# Designing a minibinder for a Streptomyces acyl-CoA thioesterase

Target, acyl-CoA thioesterase from Streptomyces: MTELPLVSRYAKLLPPDEPDGPFLYATDHVVTWGDTSKVGYLYYSRLIEWQGHLRELFALDFLDEYVRMLLQGHLMLTQSLSCEYLREIDLGDTISERLAVSWVNGPRMLGDFTYHRATPSGEELVARGQQMWVNATPQGHPAPWPPSVLDTCRQLNIDVAEALTA

Starting binder: DDERDFFDDFFDEVIAVVQLALELFSKSDEDGSFDFYDNGVRVRAQKDKSGDDVILRIEVTNVDYDDFDLKDFDDDS

In silico complex, binder last:
Amino acid sequence: MTELPLVSRYAKLLPPDEPDGPFLYATDHVVTWGDTSKVGYLYYSRLIEWQGHLRELFALDFLDEYVRMLLQGHLMLTQSLSCEYLREIDLGDTISERLAVSWVNGPRMLGDFTYHRATPSGEELVARGQQMWVNATPQGHPAPWPPSVLDTCRQLNIDVAEALTA
Amino acid sequence: DDERDFFDDFFDEVIAVVQLALELFSKSDEDGSFDFYDNGVRVRAQKDKSGDDVILRIEVTNVDYDDFDLKDFDDDS
């Protein structure tokens, strides 16, 4: 009886890895020649581009009202991002990119990305990423995420920090 | 008025700087690190041929948002 809490159009919503964890938002990538650079390295920047795209798909799929706020001048700032490349990623690999939003606290939201290569016996983790996002007013001042975003986060079993202590 | 600047321009700028850093690294067989800072953006990259599982680590921080003090909850390895 594993029903998904929301309907997704642009990527797949997957059950959490742990019973108490957040739902995963996932898409597949096949590595082609267009994904290789002239200097012979795959695409360390490509994983960063994939992060940017998947976070935008997440907003388009689940955060309709927030997307309208962004179009009206509100900002989603990127405080930081990271990538860790654990295995070489080769031409022809199929990579499952998975976003787990780990928590929301005040104006901040943390997204964790994992990358799994398909293998004959299943899959293997080949990379990880992380981004810190900050909701901001049109003037660039940090502001708490709107209630509709927090409600969606709760539906996706994301840890939503209370504004108050204790 | 400036809605596209924070969302589109920052991300494109990060990718350009990361690509430059990776070109500098990939031309060397040696382990190394790159630490670049300009105009409020810091890019750190580490290549580790003798590390456990991490071949390359890239971290990018927009230091203009440091007064958020986001490290209290997310400081990890």

All structures here are modeled, and every verdict on binding is a prediction drawn from the modeled interface rather than a measurement.

## The first helix and the third strand

What happens when the binder swaps Leu22 to Phe, Val54 to Ile and Asp67 to Glu?

Predicted binding holds level, so the starting design remains the baseline. Leu22 packs against target Tyr44, and the larger ring also reaches Ser37, Tyr41 and Tyr43. Ile54 loosens the contact with target Leu86, and position 67 stays unengaged.

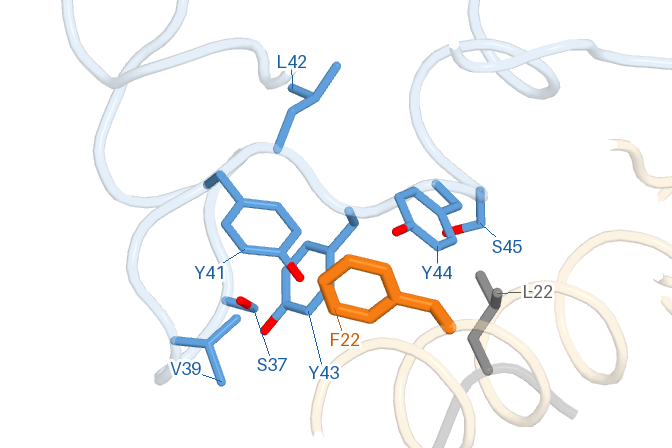
Leu22 to Phe near target Tyr41 and Tyr44, with the old side chain gray, the new one orange and target residues blue. In every panel, a dashed line is a polar contact in that particular model; a bond that most other predictions lack is treated as absent in the text.

How does the binder fare with Arg57 to Lys, Phe68 to Tyr and Leu70 to Ile?

It performs about the same in silico, and the baseline stays. Lys57 gives up the strand's salt bridge to target Glu84. Tyr68 keeps target Pro142 but loses Val134, while Ile70 trades target Gln79 for Asn105.

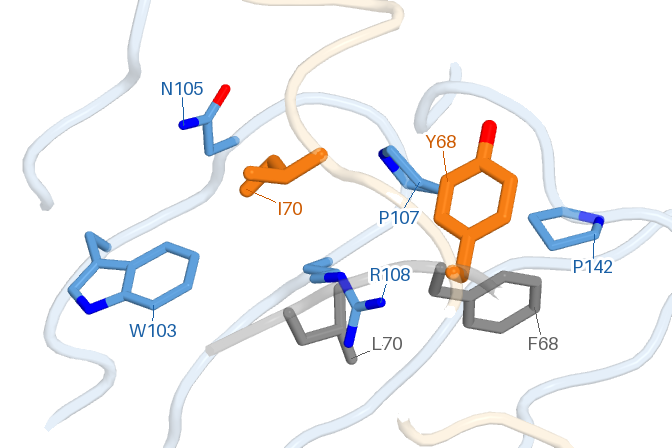
Leu70 to Ile and Phe68 to Tyr, overlaid near target Asn105, Arg108 and Pro142.

What follows from Phe11 to Asp, Ile15 to Thr and Ser26 to Leu, all in the first helix?

No real change is predicted, and none is kept. The polar replacements abandon target Ile48 and its neighbors, while Leu26 finds target Tyr41 and the binder shifts. New packing may offset the old, but the contacts do not fully explain this tolerance.

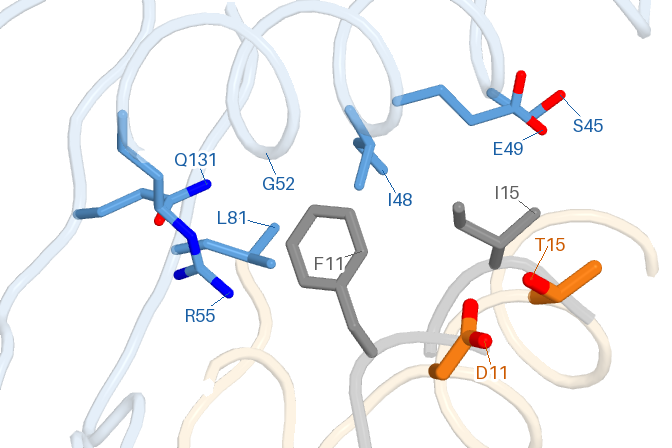
Phe11 to Asp and Ile15 to Thr beside target Ile48, Glu49 and Arg55.

What does a step combining Arg57 to Pro, Val60 to Glu and Asp66 to Leu do?

It brings a large predicted loss and is discarded. The model cannot place this binder reliably. In the baseline, the third strand pairs with a target strand, and Val60 both hydrogen-bonds to and packs against target Leu81. Proline lacks a backbone NH and could disrupt the strand, while glutamate puts charge against a hydrophobic partner.

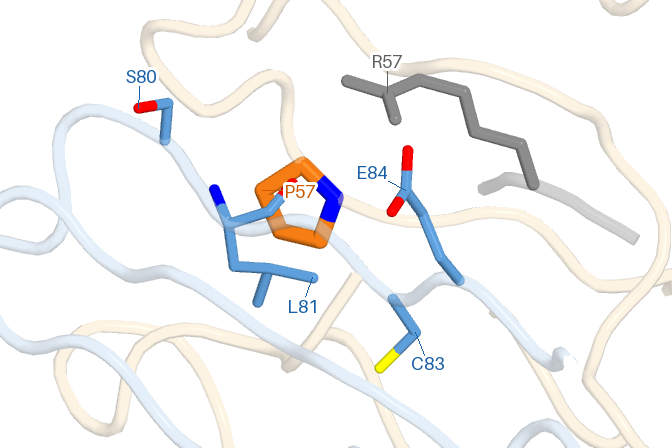
Arg57 to Pro, laid onto the earlier pose near target Cys83 and Glu84.

## The strand and its flanking loops

Do Asp53 to Ser, Tyr65 to Phe and Leu70 to His change the prediction?

Hardly, so the baseline stands. Ser53 exchanges a salt bridge with target Arg87 for packing on Leu86. Phe65 adds target Val134 and a backbone hydrogen bond to Arg108, while His70 disengages. The binder shifts, and its Leu56 loses target Tyr44 and Tyr85.

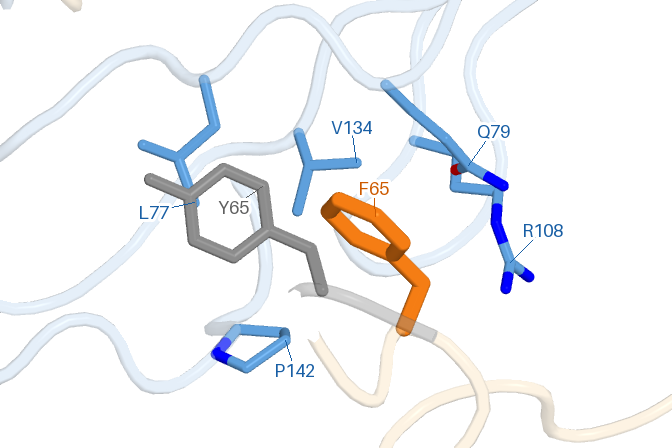
Tyr65 to Phe, overlaid near target Leu77, Gln79 and Val134.

What about three added rings, from Val18 to Tyr, Leu22 to Phe and Leu56 to Phe?

The expected effect is neutral, and the swaps are dropped. Tyr18 leaves target Ser45 and gains packing and a hydrogen bond with Tyr85, which binder Ile58 stops packing against. Both phenylalanines keep the leucines' partners, so the region seems to accept bulk without rewarding it.

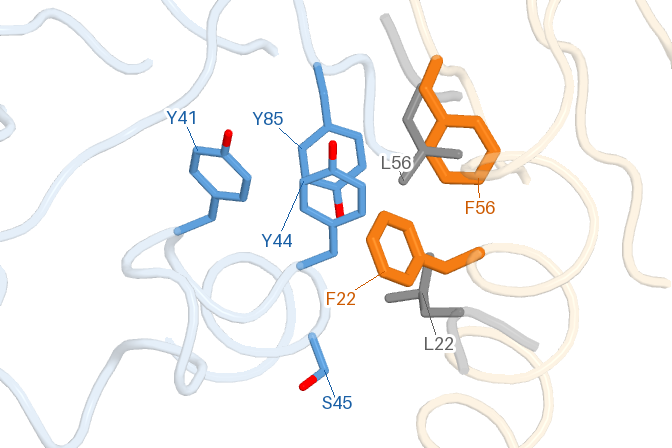
Leu56 to Phe and Leu22 to Phe beside target Tyr44 and Tyr85.

Where do Phe10 to Ser, Arg57 to Lys and Leu70 to Arg leave the design?

They leave it level with the baseline in silico and are not retained. Ser10 only grazes target Thr78, where the ring had packed, and Arg70 loses its hold. Lys57 again forgoes the salt bridge to target Glu84, suggesting that this charge pair is dispensable.

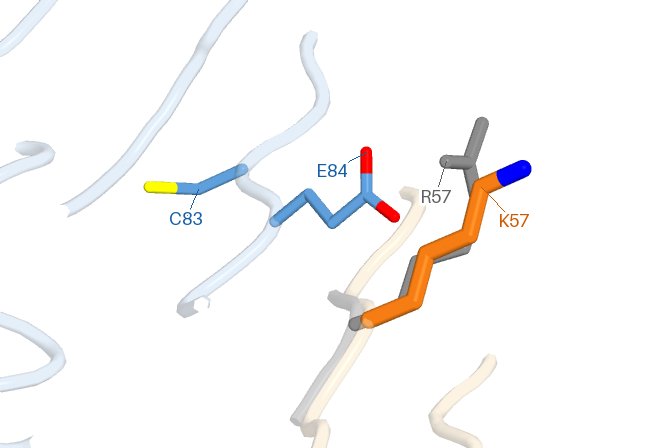
Arg57 to Lys near target Cys83 and Glu84.

What comes of Glu3 to His, Arg57 to Gln, Ile58 to Arg and Asp66 to Ile?

This is a far poorer predicted binder, with no trustworthy placement, and it is set aside. Ile58 had packed against target Tyr85 and paired its backbone with Cys83. A long, charged arginine may fit that hydrophobic spot badly, although no swap is tested alone.

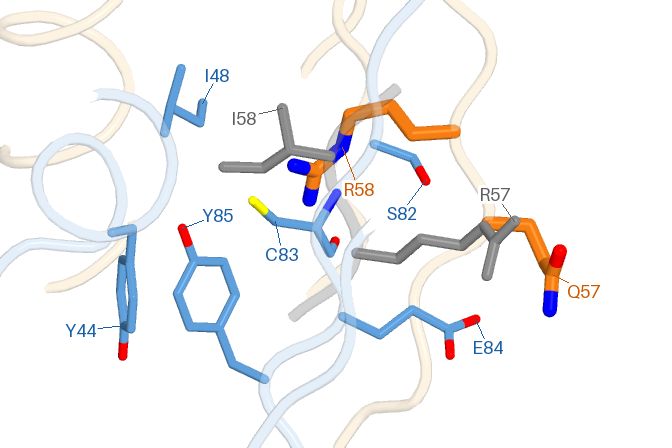
Ile58 to Arg and Arg57 to Gln, laid onto the earlier pose near target Cys83, Glu84 and Tyr85.

## The helix and the N-terminal loop

How does the design respond to Asp5 to Phe, Val14 to Ile, Ser26 to Phe and Ile58 to Val?

A large predicted gain makes this the new baseline. Two polar residues with no steady partner become packing rings: Phe5 meets target Leu71, and Phe26 meets target Tyr41 and Tyr44. Ile14 moves from target Leu81 to Thr78, while Val58 preserves the strand contacts. Binder Asp8 also gains a salt bridge to target Arg55. Covering hydrophobic surface at both ends of the helix plausibly helps, but the credit is shared.

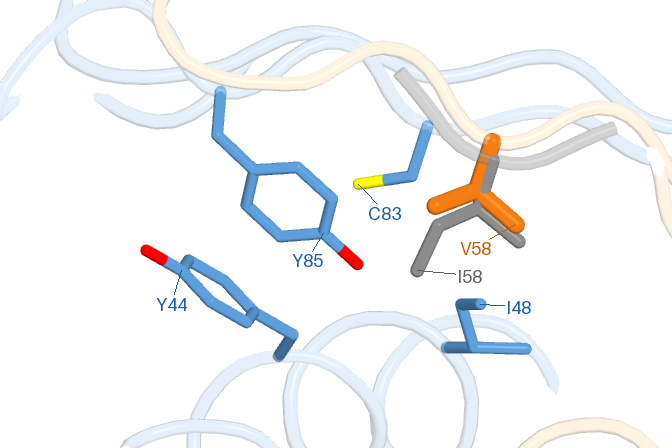
Ile58 to Val near target Cys83 and Tyr85.

What is the effect of Gln19 to Asp, Leu22 to Phe and Leu56 to Val?

They are expected to hurt greatly and are rejected. Gln19 hydrogen-bonds to target Ser45 and Glu49, whereas Asp19 keeps only Ser45 and may repel the glutamate. Phe22 packs on target Tyr44, and Val56 retains the leucine's partners. Elsewhere, binder Phe11 loses target Leu81 and binder Ile15 loses target Ile48.

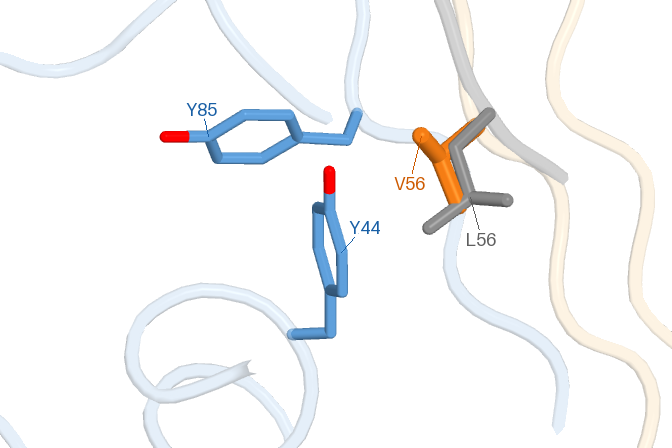
Leu56 to Val beside target Tyr44 and Tyr85.

How do Phe11 to Met, Glu59 to Tyr, Tyr65 to Ala and Phe68 to Gly compare with the baseline?

Together they underperform in silico, so the baseline holds. Met11 keeps target Ile48 and Leu81 but loses Gly52 and Arg55. Ala65 drops a hydrogen bond to target Gln79, and Gly68 has no side chain to cover target Val134 and Pro142. Tyr59's new packing on target Ser82 apparently cannot make up for three lost rings.

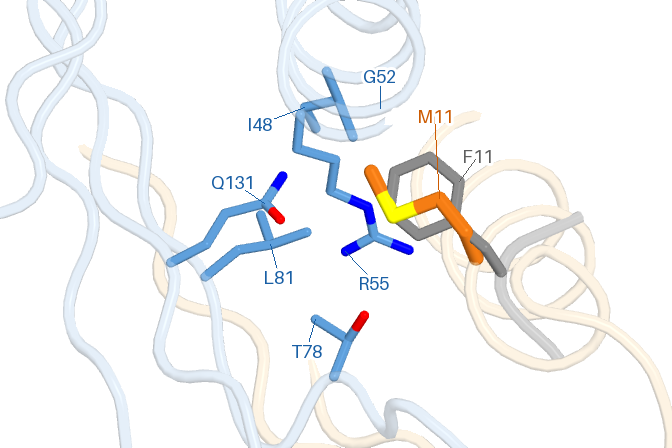
Phe11 to Met among target Ile48, Gly52, Arg55 and Leu81.

What happens with Phe5 to Asp, Leu56 to Val, Asn62 to Ser and Phe68 to Leu?

The result is expected to be a much weaker binder and is not kept. Each swap sheds packing on the target: position 5 loses Leu71, 56 loses Tyr44, 62 loses Gln79 and 68 loses Val134. The binder shifts, and its Asp8 separates from target Arg55.

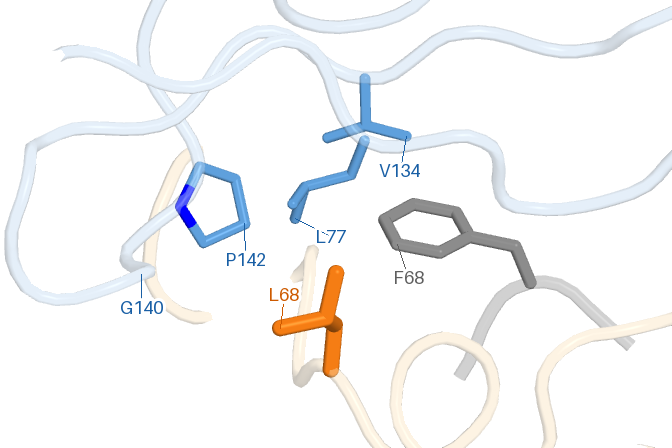
Phe68 to Leu, overlaid near target Val134 and Pro142.

And with Phe5 to Ser, Asp31 to Ala, Val54 to Ile and Glu59 to Gly?

A steep predicted loss leaves the baseline in place. Ser5 gives up target Leu71, while the other three positions have little or no target contact either way. That points toward Phe5, though glycine's flexibility could also destabilize the strand.

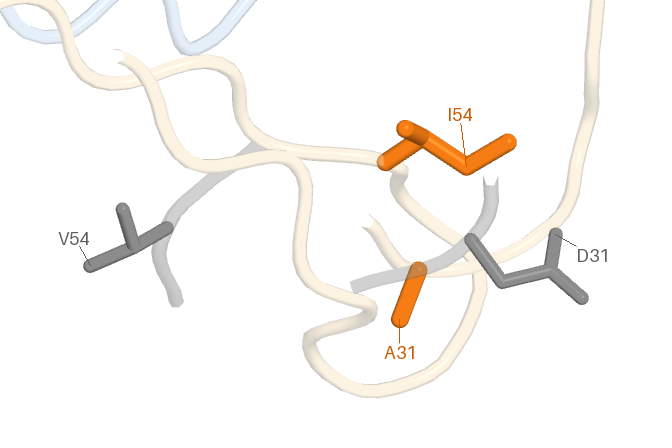
Val54 to Ile and Asp31 to Ala, overlaid, with no target residue close enough to be drawn.

What do Leu56 to Trp, Asp69 to Ser and Phe73 to Ser bring?

The variant underperforms badly in silico and is dropped. Trp56 keeps target Tyr44 and Tyr85, and positions 69 and 73 contribute little direct contact. However, the binder shifts, breaking the salt bridge from its Asp8 to target Arg55. The bulky tryptophan might force this, or Phe73 might support the binder's fold.

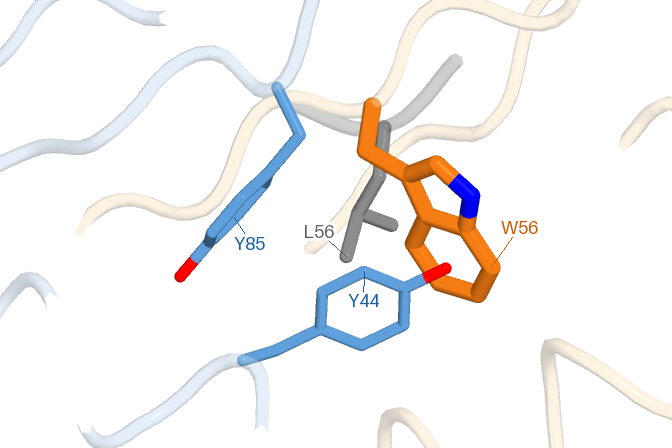
Leu56 to Trp beside target Tyr44 and Tyr85.

How does a step with Phe7 to Leu, Ile15 to Tyr, Leu56 to Phe and Phe73 to Leu turn out?

It yields a much poorer predicted binder, and the baseline continues. Phe7 lies against target Arg55, Glu56, Ala59, Leu70 and Met76, and the smaller leucine holds none of them. Tyr15 trades target Ile48 for Ser45 as the binder shifts. Phe56 keeps its partners and Leu73 has none, making the vacated Phe7 site a likely contributor.

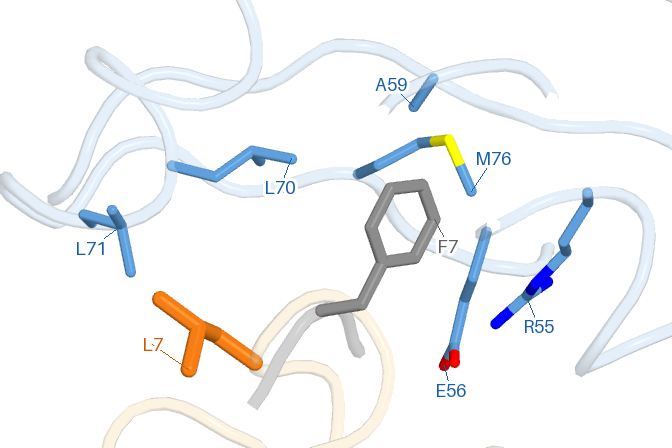
Phe7 to Leu near target Arg55, Glu56, Ala59, Leu70 and Met76.

## The entry to the third strand

What results from Asp53 to Leu, Asn62 to Thr and Asp67 to Glu?

This is a better predicted binder, and it becomes the baseline. Asp53 only brushed target Leu86 and Arg87, but Leu53 packs on target Tyr44 and Tyr85 and makes a backbone hydrogen bond to Tyr44. The strand pairing slides along, so binder Val54 now pairs with target Tyr85 and binder Leu56 with Cys83. Thr62 lets go of target Gln79, and Glu67 stays unengaged. Leucine's fit against the tyrosines may favor this alignment, though it is not tested alone.

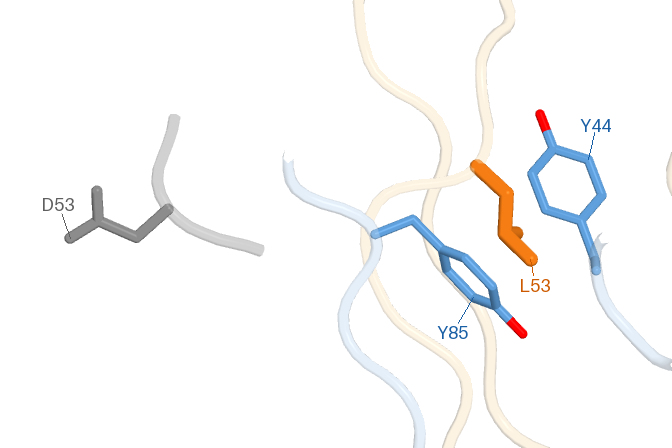
Asp53 to Leu, overlaid near target Tyr44 and Tyr85.

How do Phe36 to Leu, Leu53 to Ile, Val54 to Ile and Phe68 to Leu perform?

They are expected to hurt severely, and none is carried forward. Ile53 scarcely reaches target Tyr44, Ile54 loses its backbone bond to target Tyr85, and Leu68 leaves target His141 and Pro142. Position 36 remains off the interface. Isoleucine branches closer to the backbone than leucine, which may matter at 53, but the whole binder also moves.

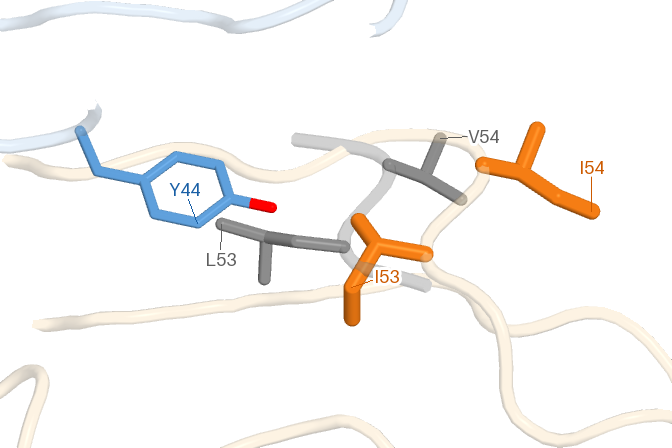
Val54 to Ile and Leu53 to Ile, overlaid near target Tyr44.

What is the verdict on Leu56 to Val, Val63 to Lys and Phe68 to Leu?

The predicted loss is large, and the baseline is unchanged. Val56 pairs with target Tyr85 instead of Cys83, as in the earlier alignment, and binder Leu53 loses target Tyr44. Lys63 finds no partner, while Leu68 trades target His141 for Leu77 and Val134. The slipped strand may explain the result.

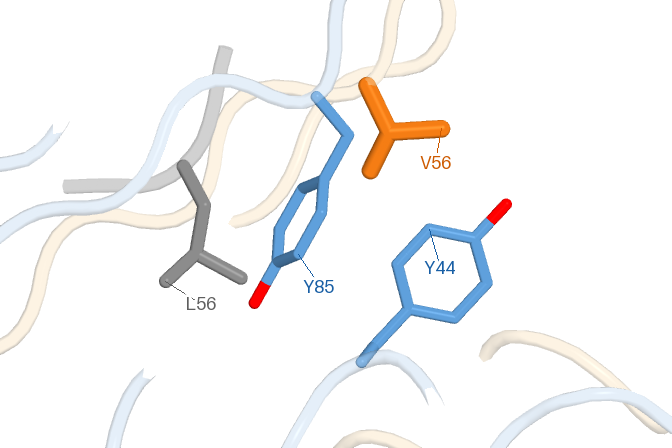
Leu56 to Val, overlaid near target Tyr44 and Tyr85.

## The complete interface

The best design carries Asp5 to Phe, Val14 to Ile, Ser26 to Phe, Asp53 to Leu, Ile58 to Val, Asn62 to Thr and Asp67 to Glu. It is expected to be a much stronger binder than the start, and its interface is modeled with confidence.

Final binder: DDERFFFDDFFDEIIAVVQLALELFFKSDEDGSFDFYDNGVRVRAQKDKSGDLVILRVEVTTVDYDEFDLKDFDDDS

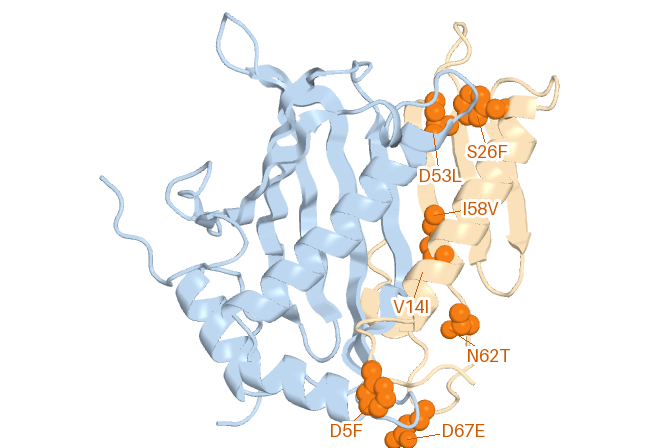
The final complex, with the target pale blue, the binder pale orange and changed side chains as orange spheres.

The predictions favor a binder that pairs a strand with target Gln79 through Tyr85 and lays a hydrophobic helix alongside it. Binder Val54, Leu56, Val58 and Val60 supply the backbone bonds, with Leu53 against target Tyr44 and Tyr85. Along the helix, Phe11 and Ile15 cover target Ile48, Ile14 meets target Thr78, and Phe26 meets target Tyr41 and Tyr44.

In the binder's loops, the predictions favor rings at 7, by target Ala59 and Met76, and at 68, by target Pro142. Phe5 also seems worth keeping, although it has no steady contact in the final model. Polar support comes from binder Asp8 to target Arg55 and binder Gln19 to target Ser45.

Because the swaps come in groups, the cautions are inferences. The predictions argue against proline or glycine in the binder's strand, charge at 58 or 60, aspartate at 19, valine or tryptophan at 56, and smaller side chains at 5, 7 or 68.